User: The target is a DUF3224 domain-containing protein from Pseudoalteromonas.

Target sequence: MAITGTFQISNWQESVTTSMENNCKISNAVVDQSYSGDIIGTSQIHYQLYYNSEGNARFTGYEVLTLTEDQSKKIILQHAGKFEGGSASAQLDVIDCNFDDNLIGKTGNFISKEGGKADYRIG

Starting nanobody, numbered sequentially: EVQLVESGGGLVQAGGSLRLFCAASGFTYNNAPMAWLRQAPGKRREWVALIDSDGNTYYADSVKDRFTISRDNAKNTVSLQMNSLKPEDTAIYFCARSEYYGKILWGQGTQVTVSS

Predicted complex (target, then binder):
């Protein structure tokens, strides 16, 4: 059964690490999110992003997702994604989990919506 | 919905100074990267200055040491202090905010005209 729901970005703090010609740049971002649906929790992501001259992005990162039901329960997700055409999407991989070994190795994705929201699917 | 409103533009003599302001509202978090860009008649919009979430600043070579970008979180504003203005600085100046994933939101622009 797939794990589905939505998340909401609640904070996005981003610093440029490399500035290049034509407004191309590499940034690091620290991102806070809240999850609803099959997962109820909060998370923090550390992204590295590359922006091309048109403002489109490619990004990778790691997310620590903490369950509301039990703050000791954590899922570690790896992200690989892009921002094009006004929308973000990413592949998600569960690379570690301290409470359910069956989650480790599951893959999924998210697709962004307006207002900093996204629909996620894992499994 | 995030909205950006520029102000402070006008006519100024070469060698003079001007300060632009950008008021931001409707956002859910502070300290998003913000930038100023400009577009002269018949030219592409060009980058001028950037301030990131940590407060680091970056400038185009053509304005370096003459322009200063700064942020005031208490007033939700970003400003551009422009000194030693030249006729080639004449342009519409736009404020921009980089939202999550680098989505760019633009203001309406404010005209700066530098007379010789």
């Amino acid at each position: 059964m797939a794990i589905t729901g939505t998340f909401q970005i609640s904070n996005w703090q981003e610093s440029v690490t490399t500035s290049m010609e034509n407004n191309c740049k590499i940034s690091n971002a620290v991102v806070d999110q809240s999850y609803s649906g099959d997962i109820i929790g909060t998370s923090q992501i550390h992204y590295q992003l590359y922006y091309n001259s048109e403002g489109n992005a490619r990004f990778t990162g790691y997310e620590v997702l903490t369950l509301t039901e039990d703050q000791s329960k954590k899922i570690i997700l790896q992200h690989a994604g892009k921002f094009e055409g006004g929308s973000a999407s990413a592949q998600l991989d569960v690379i570690d989990c301290n409470f359910d070994d069956n989650l480790i190795g599951k893959t999924g994705n998210f697709i962004s919506k307006e207002g900093g929201k996204a629909d996620y699917r894992i499994g | 919905e995030v909205q950006l409103v520029e102000s402070g533009g006008g006519l100024v003599q070469a060698g003079g100074s001007l300060r632009l302001f950008c008021a931001a509202s409707g956002f859910t978090y502070n300290n998003a990267p913000m930038a100023w860009l400009r577009q002269a008649p018949g030219k592409r919009r060009e980058w001028v200055a950037l301030i990131d979430s940590d407060g680091n600043t970056y400038y185009a070579d053509s304005v370096k040491d003459r322009f200063t970008i700064s942020r005031d979180n208490a007033k939700n504003t970003v400003s551009l202090q422009m000194n030693s203005l030249k006729p080639e600085d004449t342009a519409i100046y736009f404020c921009a905010r980089s939202e999550y994933y680098g989505k760019i939101l633009w203001g309406q622009g404010t005209q700066v005209t530098v007379s010789s």

Advisor: All structures and binding outcomes here are computed, not measured.

User: Does T to K at position 28 of the nanobody enhance binding?

Advisor: No, predicted binding is essentially unaltered, so the starting design remains the incumbent. This CDR1 threonine only brushes target S10, and lysine only brushes target Q8 and G115. Binder N31 gains a hydrogen bond to target Q13, without evident benefit.

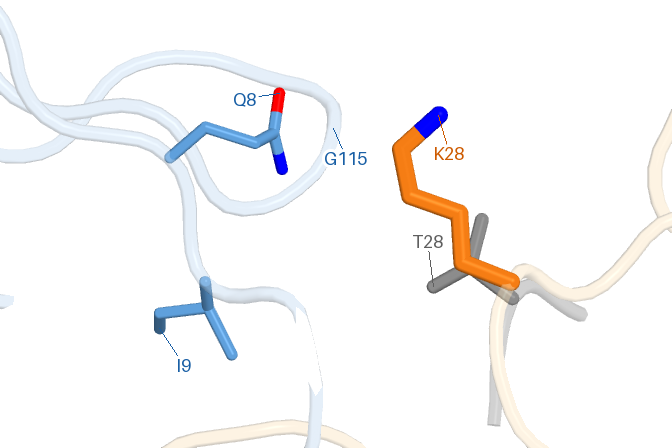
T to K at position 28, with the old side chain gray, the new one orange, and target Q8, I9 and G115 blue. Each close-up shows one of several predicted models, with close polar atoms joined by dashes; the text follows the consensus of the predictions, so the two can differ.

User: Does Y to F at position 29 strengthen or weaken binding?

Advisor: It is predicted to weaken it. Y29, in CDR1, rests against target N11 and W12, while the variant cannot be placed reliably. Phenylalanine lacks only the hydroxyl, so that group seems to matter, though the contacts don't show why.

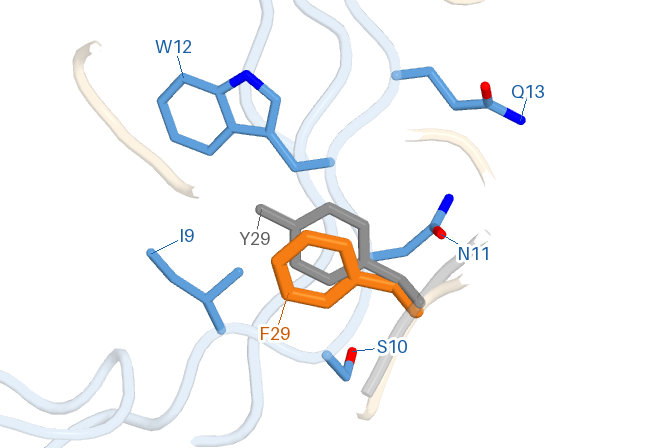
Y to F at position 29, with target N11 and W12.

User: I need a binder at least as good as the incumbent. Does Y to E at position 58 clear that bar?

Advisor: No, it is predicted to fall short. Y58, in CDR2, lies against target V16 and hydrogen-bonds to its backbone. No dependable pose emerges with glutamate, which probably cannot reproduce tyrosine's fit.

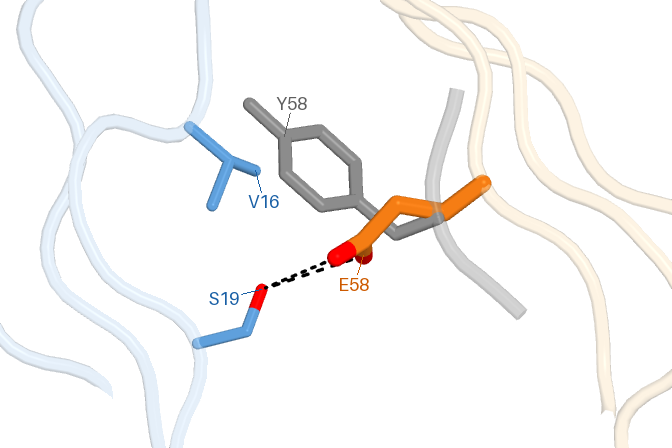
Y to E at position 58, with target V16 and S19.

User: Is Y to S at position 29 worth synthesizing for tighter binding?

Advisor: No, it is expected to bind far worse, and its placement is uncertain. Serine is presumably too small to cover target N11 and W12. It fares worse than phenylalanine, suggesting that the ring contributes too.

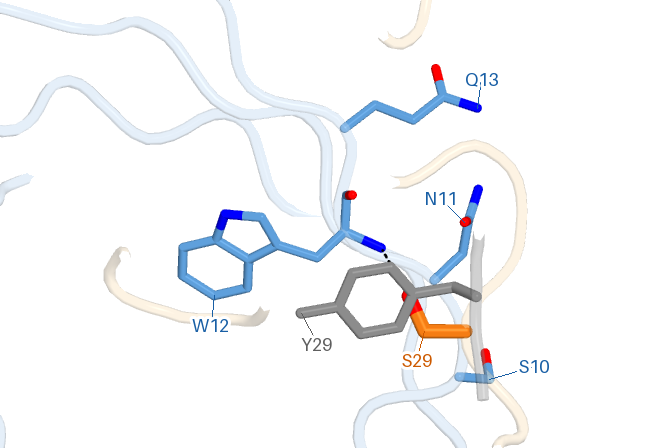
Y to S at position 29, with target N11 and W12.

User: Does S to G at position 53 retain, exceed or fall short of the incumbent's binding?

Advisor: It falls short in the prediction. S53, in CDR2, contacts target Q13 and E14, hydrogen-bonding to the E14 backbone through both its backbone and its hydroxyl. Glycine removes the hydroxyl and adds flexibility, which may explain why it yields no clear pose.

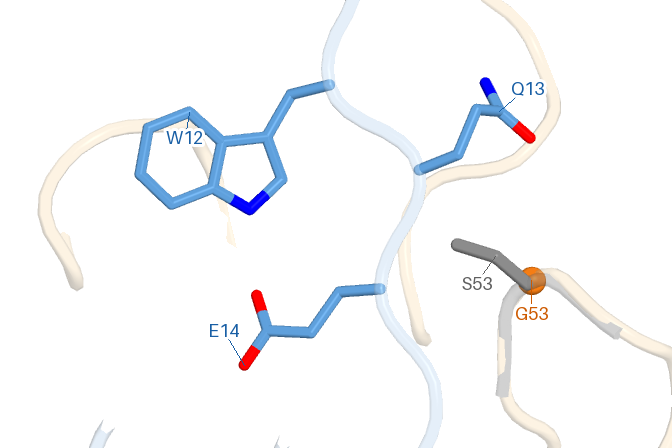
S to G at position 53, laid onto the earlier pose, with target W12, Q13 and E14.

User: How would you describe the impact of Y to W at position 100?

Advisor: Positive, by prediction, and this variant becomes the incumbent. In CDR3, tryptophan keeps tyrosine's contacts with target I9, W12, G115 and G116 but loses the hydrogen bonds to the glycine backbones. Its broader ring plausibly covers this patch well enough to outweigh them.

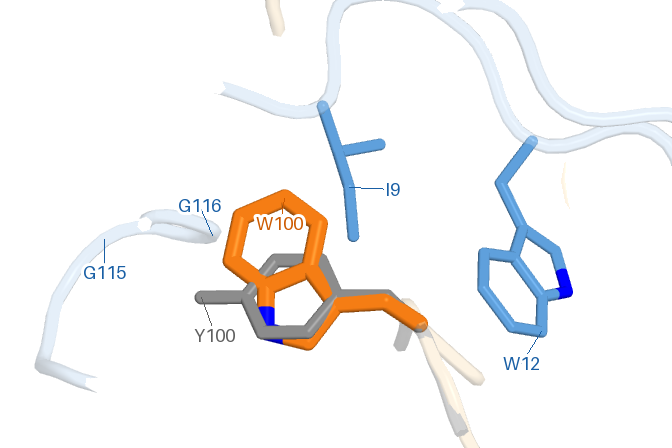
Y to W at position 100, with target I9, W12, G115 and G116.

User: Is binding enhanced by W to F at position 100?

Advisor: No, predicted binding is greatly diminished, with no trustworthy pose. Phenylalanine offers neither tryptophan's breadth against target I9 and W12 nor tyrosine's hydrogen bonds, and the site may need one or the other.

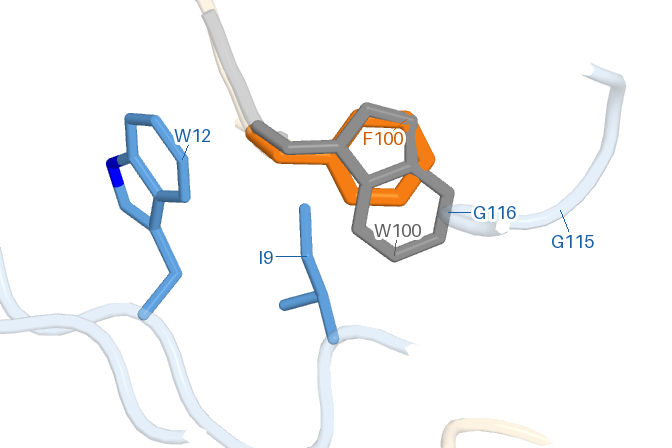
W to F at position 100, with target I9, W12, G115 and G116.

User: Does K to L at position 103 strengthen or weaken binding?

Advisor: It is predicted to weaken it sharply. In the incumbent, this CDR3 lysine forms a salt bridge with target E114. Uncharged leucine cannot, which may be why the variant finds no settled pose.

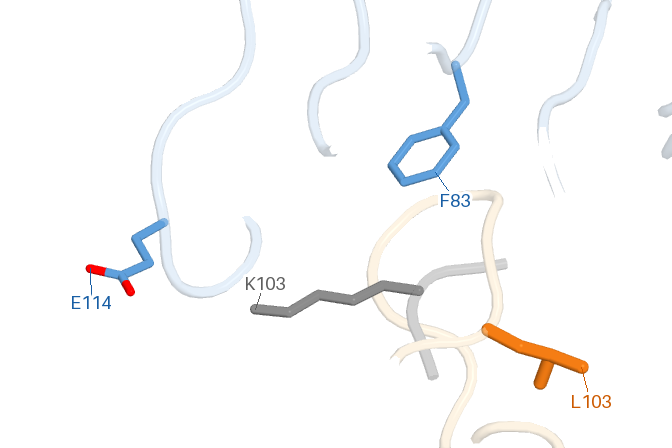
K to L at position 103, with target F83 and E114.

User: Is G to L at position 102 at least as good as the incumbent?

Advisor: No, its computed binding falls far short, and its pose is unresolved. G102, in CDR3, only grazes target Y51. Leucine may crowd the interface or disfavor a loop shape that glycine allows.

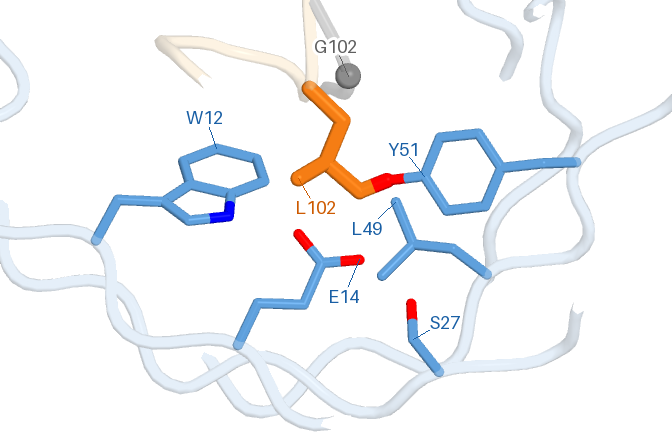
G to L at position 102, with target W12, L49 and Y51.

User: Is P to I at position 33 worth making for tighter binding?

Advisor: Yes, likely: predicted binding improves, and it joins W100 in the incumbent. Both residues sit against target E14 from CDR1, and binder N31 gains a hydrogen bond to target Q13. Branched isoleucine may fit the glutamate's nonpolar stem better.

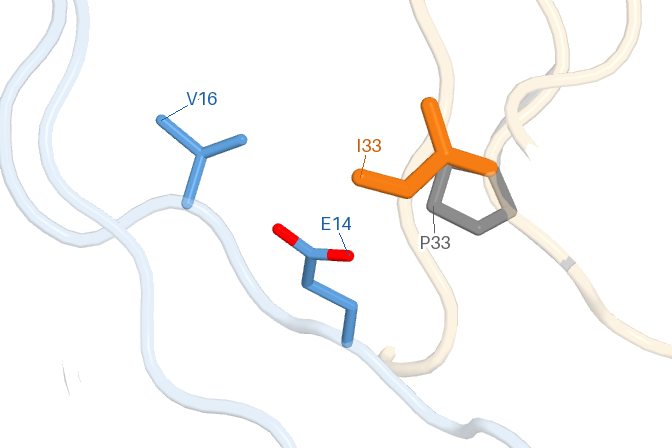
P to I at position 33, with target E14 and V16.

User: On this incumbent, does T to K at position 28 retain, exceed or fall short of its binding?

Advisor: It is predicted to fall far short. Threonine's light touch on target S10 gives way to no lasting contact, and binder Y29 loses its packing against target W12. The same substitution is neutral in the first trial, so its effect apparently depends on the surrounding sequence.

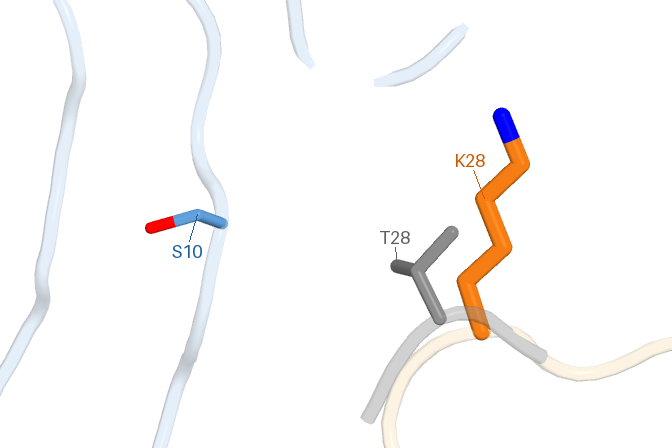
T to K at position 28, with target S10.

User: What is the impact of I to D at position 33?

Advisor: Strongly negative, the predictions say. Isoleucine rests on target E14, whereas aspartate only skims Q13, perhaps repelled by E14's like charge. The binder shifts, and despite new contacts elsewhere, its D52 loses hold of target S15 and V16.

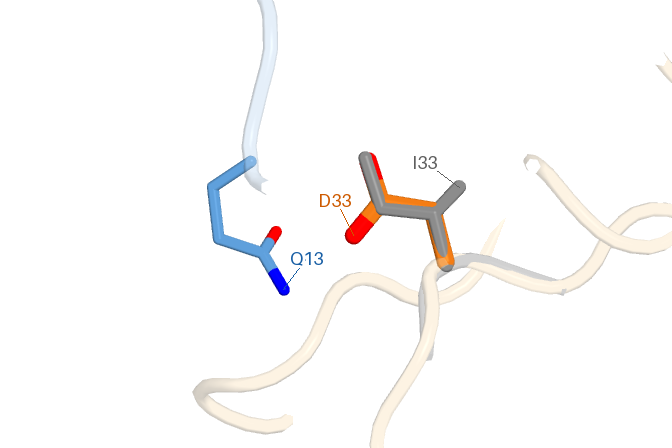
I to D at position 33, with the old binder laid onto the new pose beside target Q13.

User: Does Y to W at position 58 enhance binding?

Advisor: No, modelled binding is much diminished. Tryptophan still lies against target V16 and S19 but loses the hydrogen bond to the V16 backbone. Binder N31 also trades its hydrogen bond to target Q13 for simple contact. Together with the glutamate trial, this suggests a need for both tyrosine's ring and its hydroxyl.

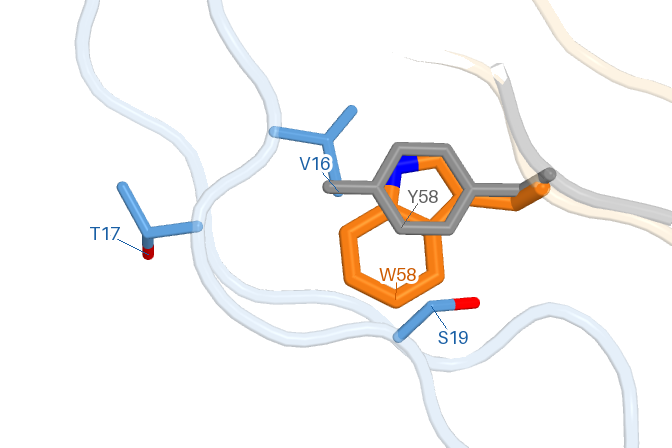
Y to W at position 58, with target V16, T17 and S19.

User: Does D to P at position 54 strengthen or weaken binding?

Advisor: It is predicted to strengthen it, and the incumbent now carries P54 too. In CDR2, aspartate's hydrogen bond to target S15 gives way to proline packing there, and binder N31 loses its bond to target Q13. Proline may compensate by stiffening the turn in a suitable shape.

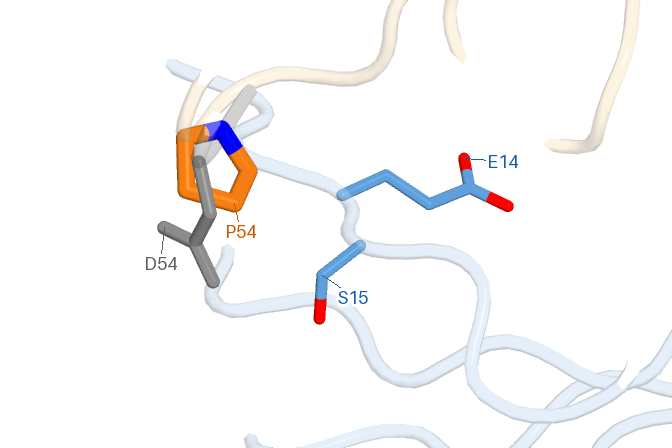
D to P at position 54, with target E14 and S15.

User: Does D to R at position 52 at least match the incumbent?

Advisor: No, predicted binding is far worse. D52, in CDR2, touches target S15 and hydrogen-bonds to the V16 backbone. Arginine, probably too long and unable to accept that bond, makes no stable contact. The pose shifts, and binder N30, I33 and S53 lose contacts with target Q13 or E14.

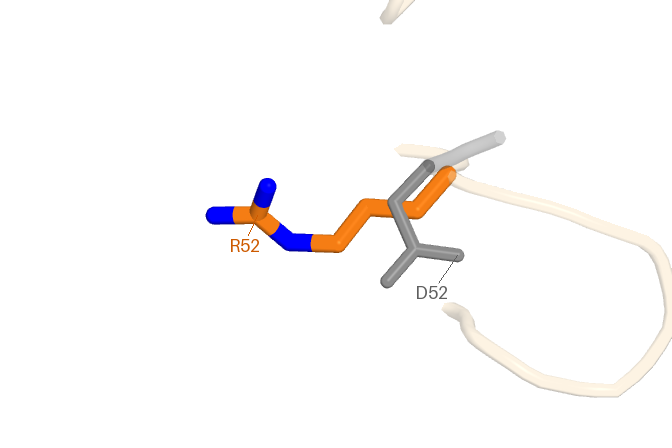
D to R at position 52, with the old binder laid onto the new pose.

User: Is P to Q at position 54 worth synthesizing for tighter binding?

Advisor: No, it is expected to bind far worse. Glutamine still meets target S15, but binder N30 loses its backbone hydrogen bond to target Q13, and new packing elsewhere does not compensate. That fits proline helping through loop shape more than contact.

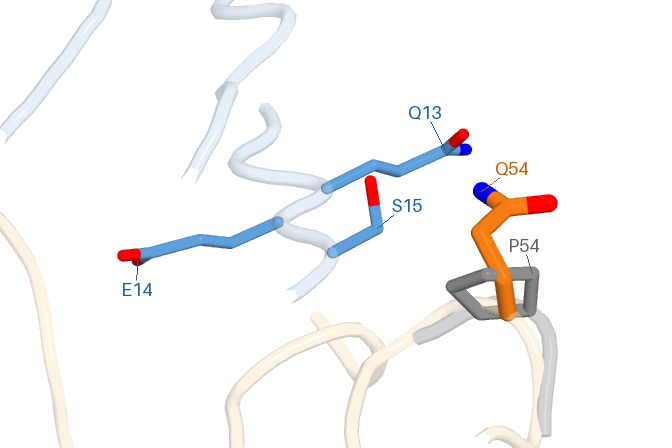
P to Q at position 54, with target Q13, E14 and S15.

User: Which design is best overall?

Advisor: The incumbent, predicted to bind far better than the start, with a confidently modelled interface. It carries P to I at position 33, D to P at position 54 and Y to W at position 100.

Final sequence: EVQLVESGGGLVQAGGSLRLFCAASGFTYNNAIMAWLRQAPGKRREWVALIDSPGNTYYADSVKDRFTISRDNAKNTVSLQMNSLKPEDTAIYFCARSEWYGKILWGQGTQVTVSS

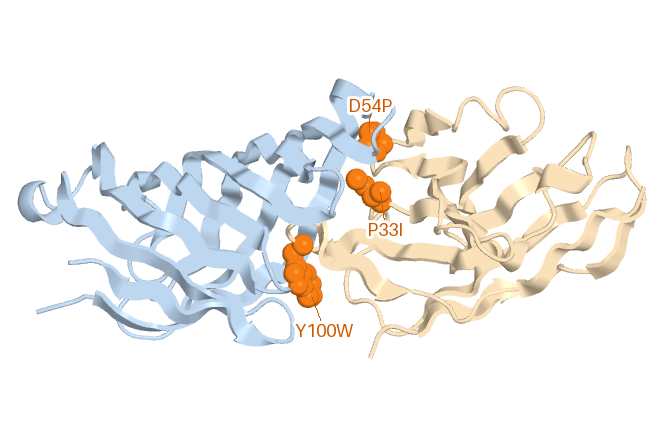
The final complex, with the target pale blue, the binder pale orange and the substituted side chains as orange spheres.

User: What does this target want from a binder?

Advisor: The predictions favor a close fit along the target strand from N11 to V16. On the binder, that means tyrosines at 29 and 58, nonpolar isoleucine at 33 and rigid proline at 54. Binder D52, S53 and Y58 hydrogen-bond to the strand's backbone, while the N30 backbone bonds to target Q13.

In CDR3, they favor broad tryptophan at 100 against target I9, W12, G115 and G116, with glycine at 102 and lysine at 103. Binder Y101 sits among hydrophobic target residues including W12, F59, F83 and F110, though no trial tests it.

They argue against shrinking the aromatics at 29 and 100, losing the hydroxyls at 53 and 58, and placing an acid at 33, arginine at 52, glutamine at 54 or leucine at 102 or 103. Lysine at 28 is neutral at best.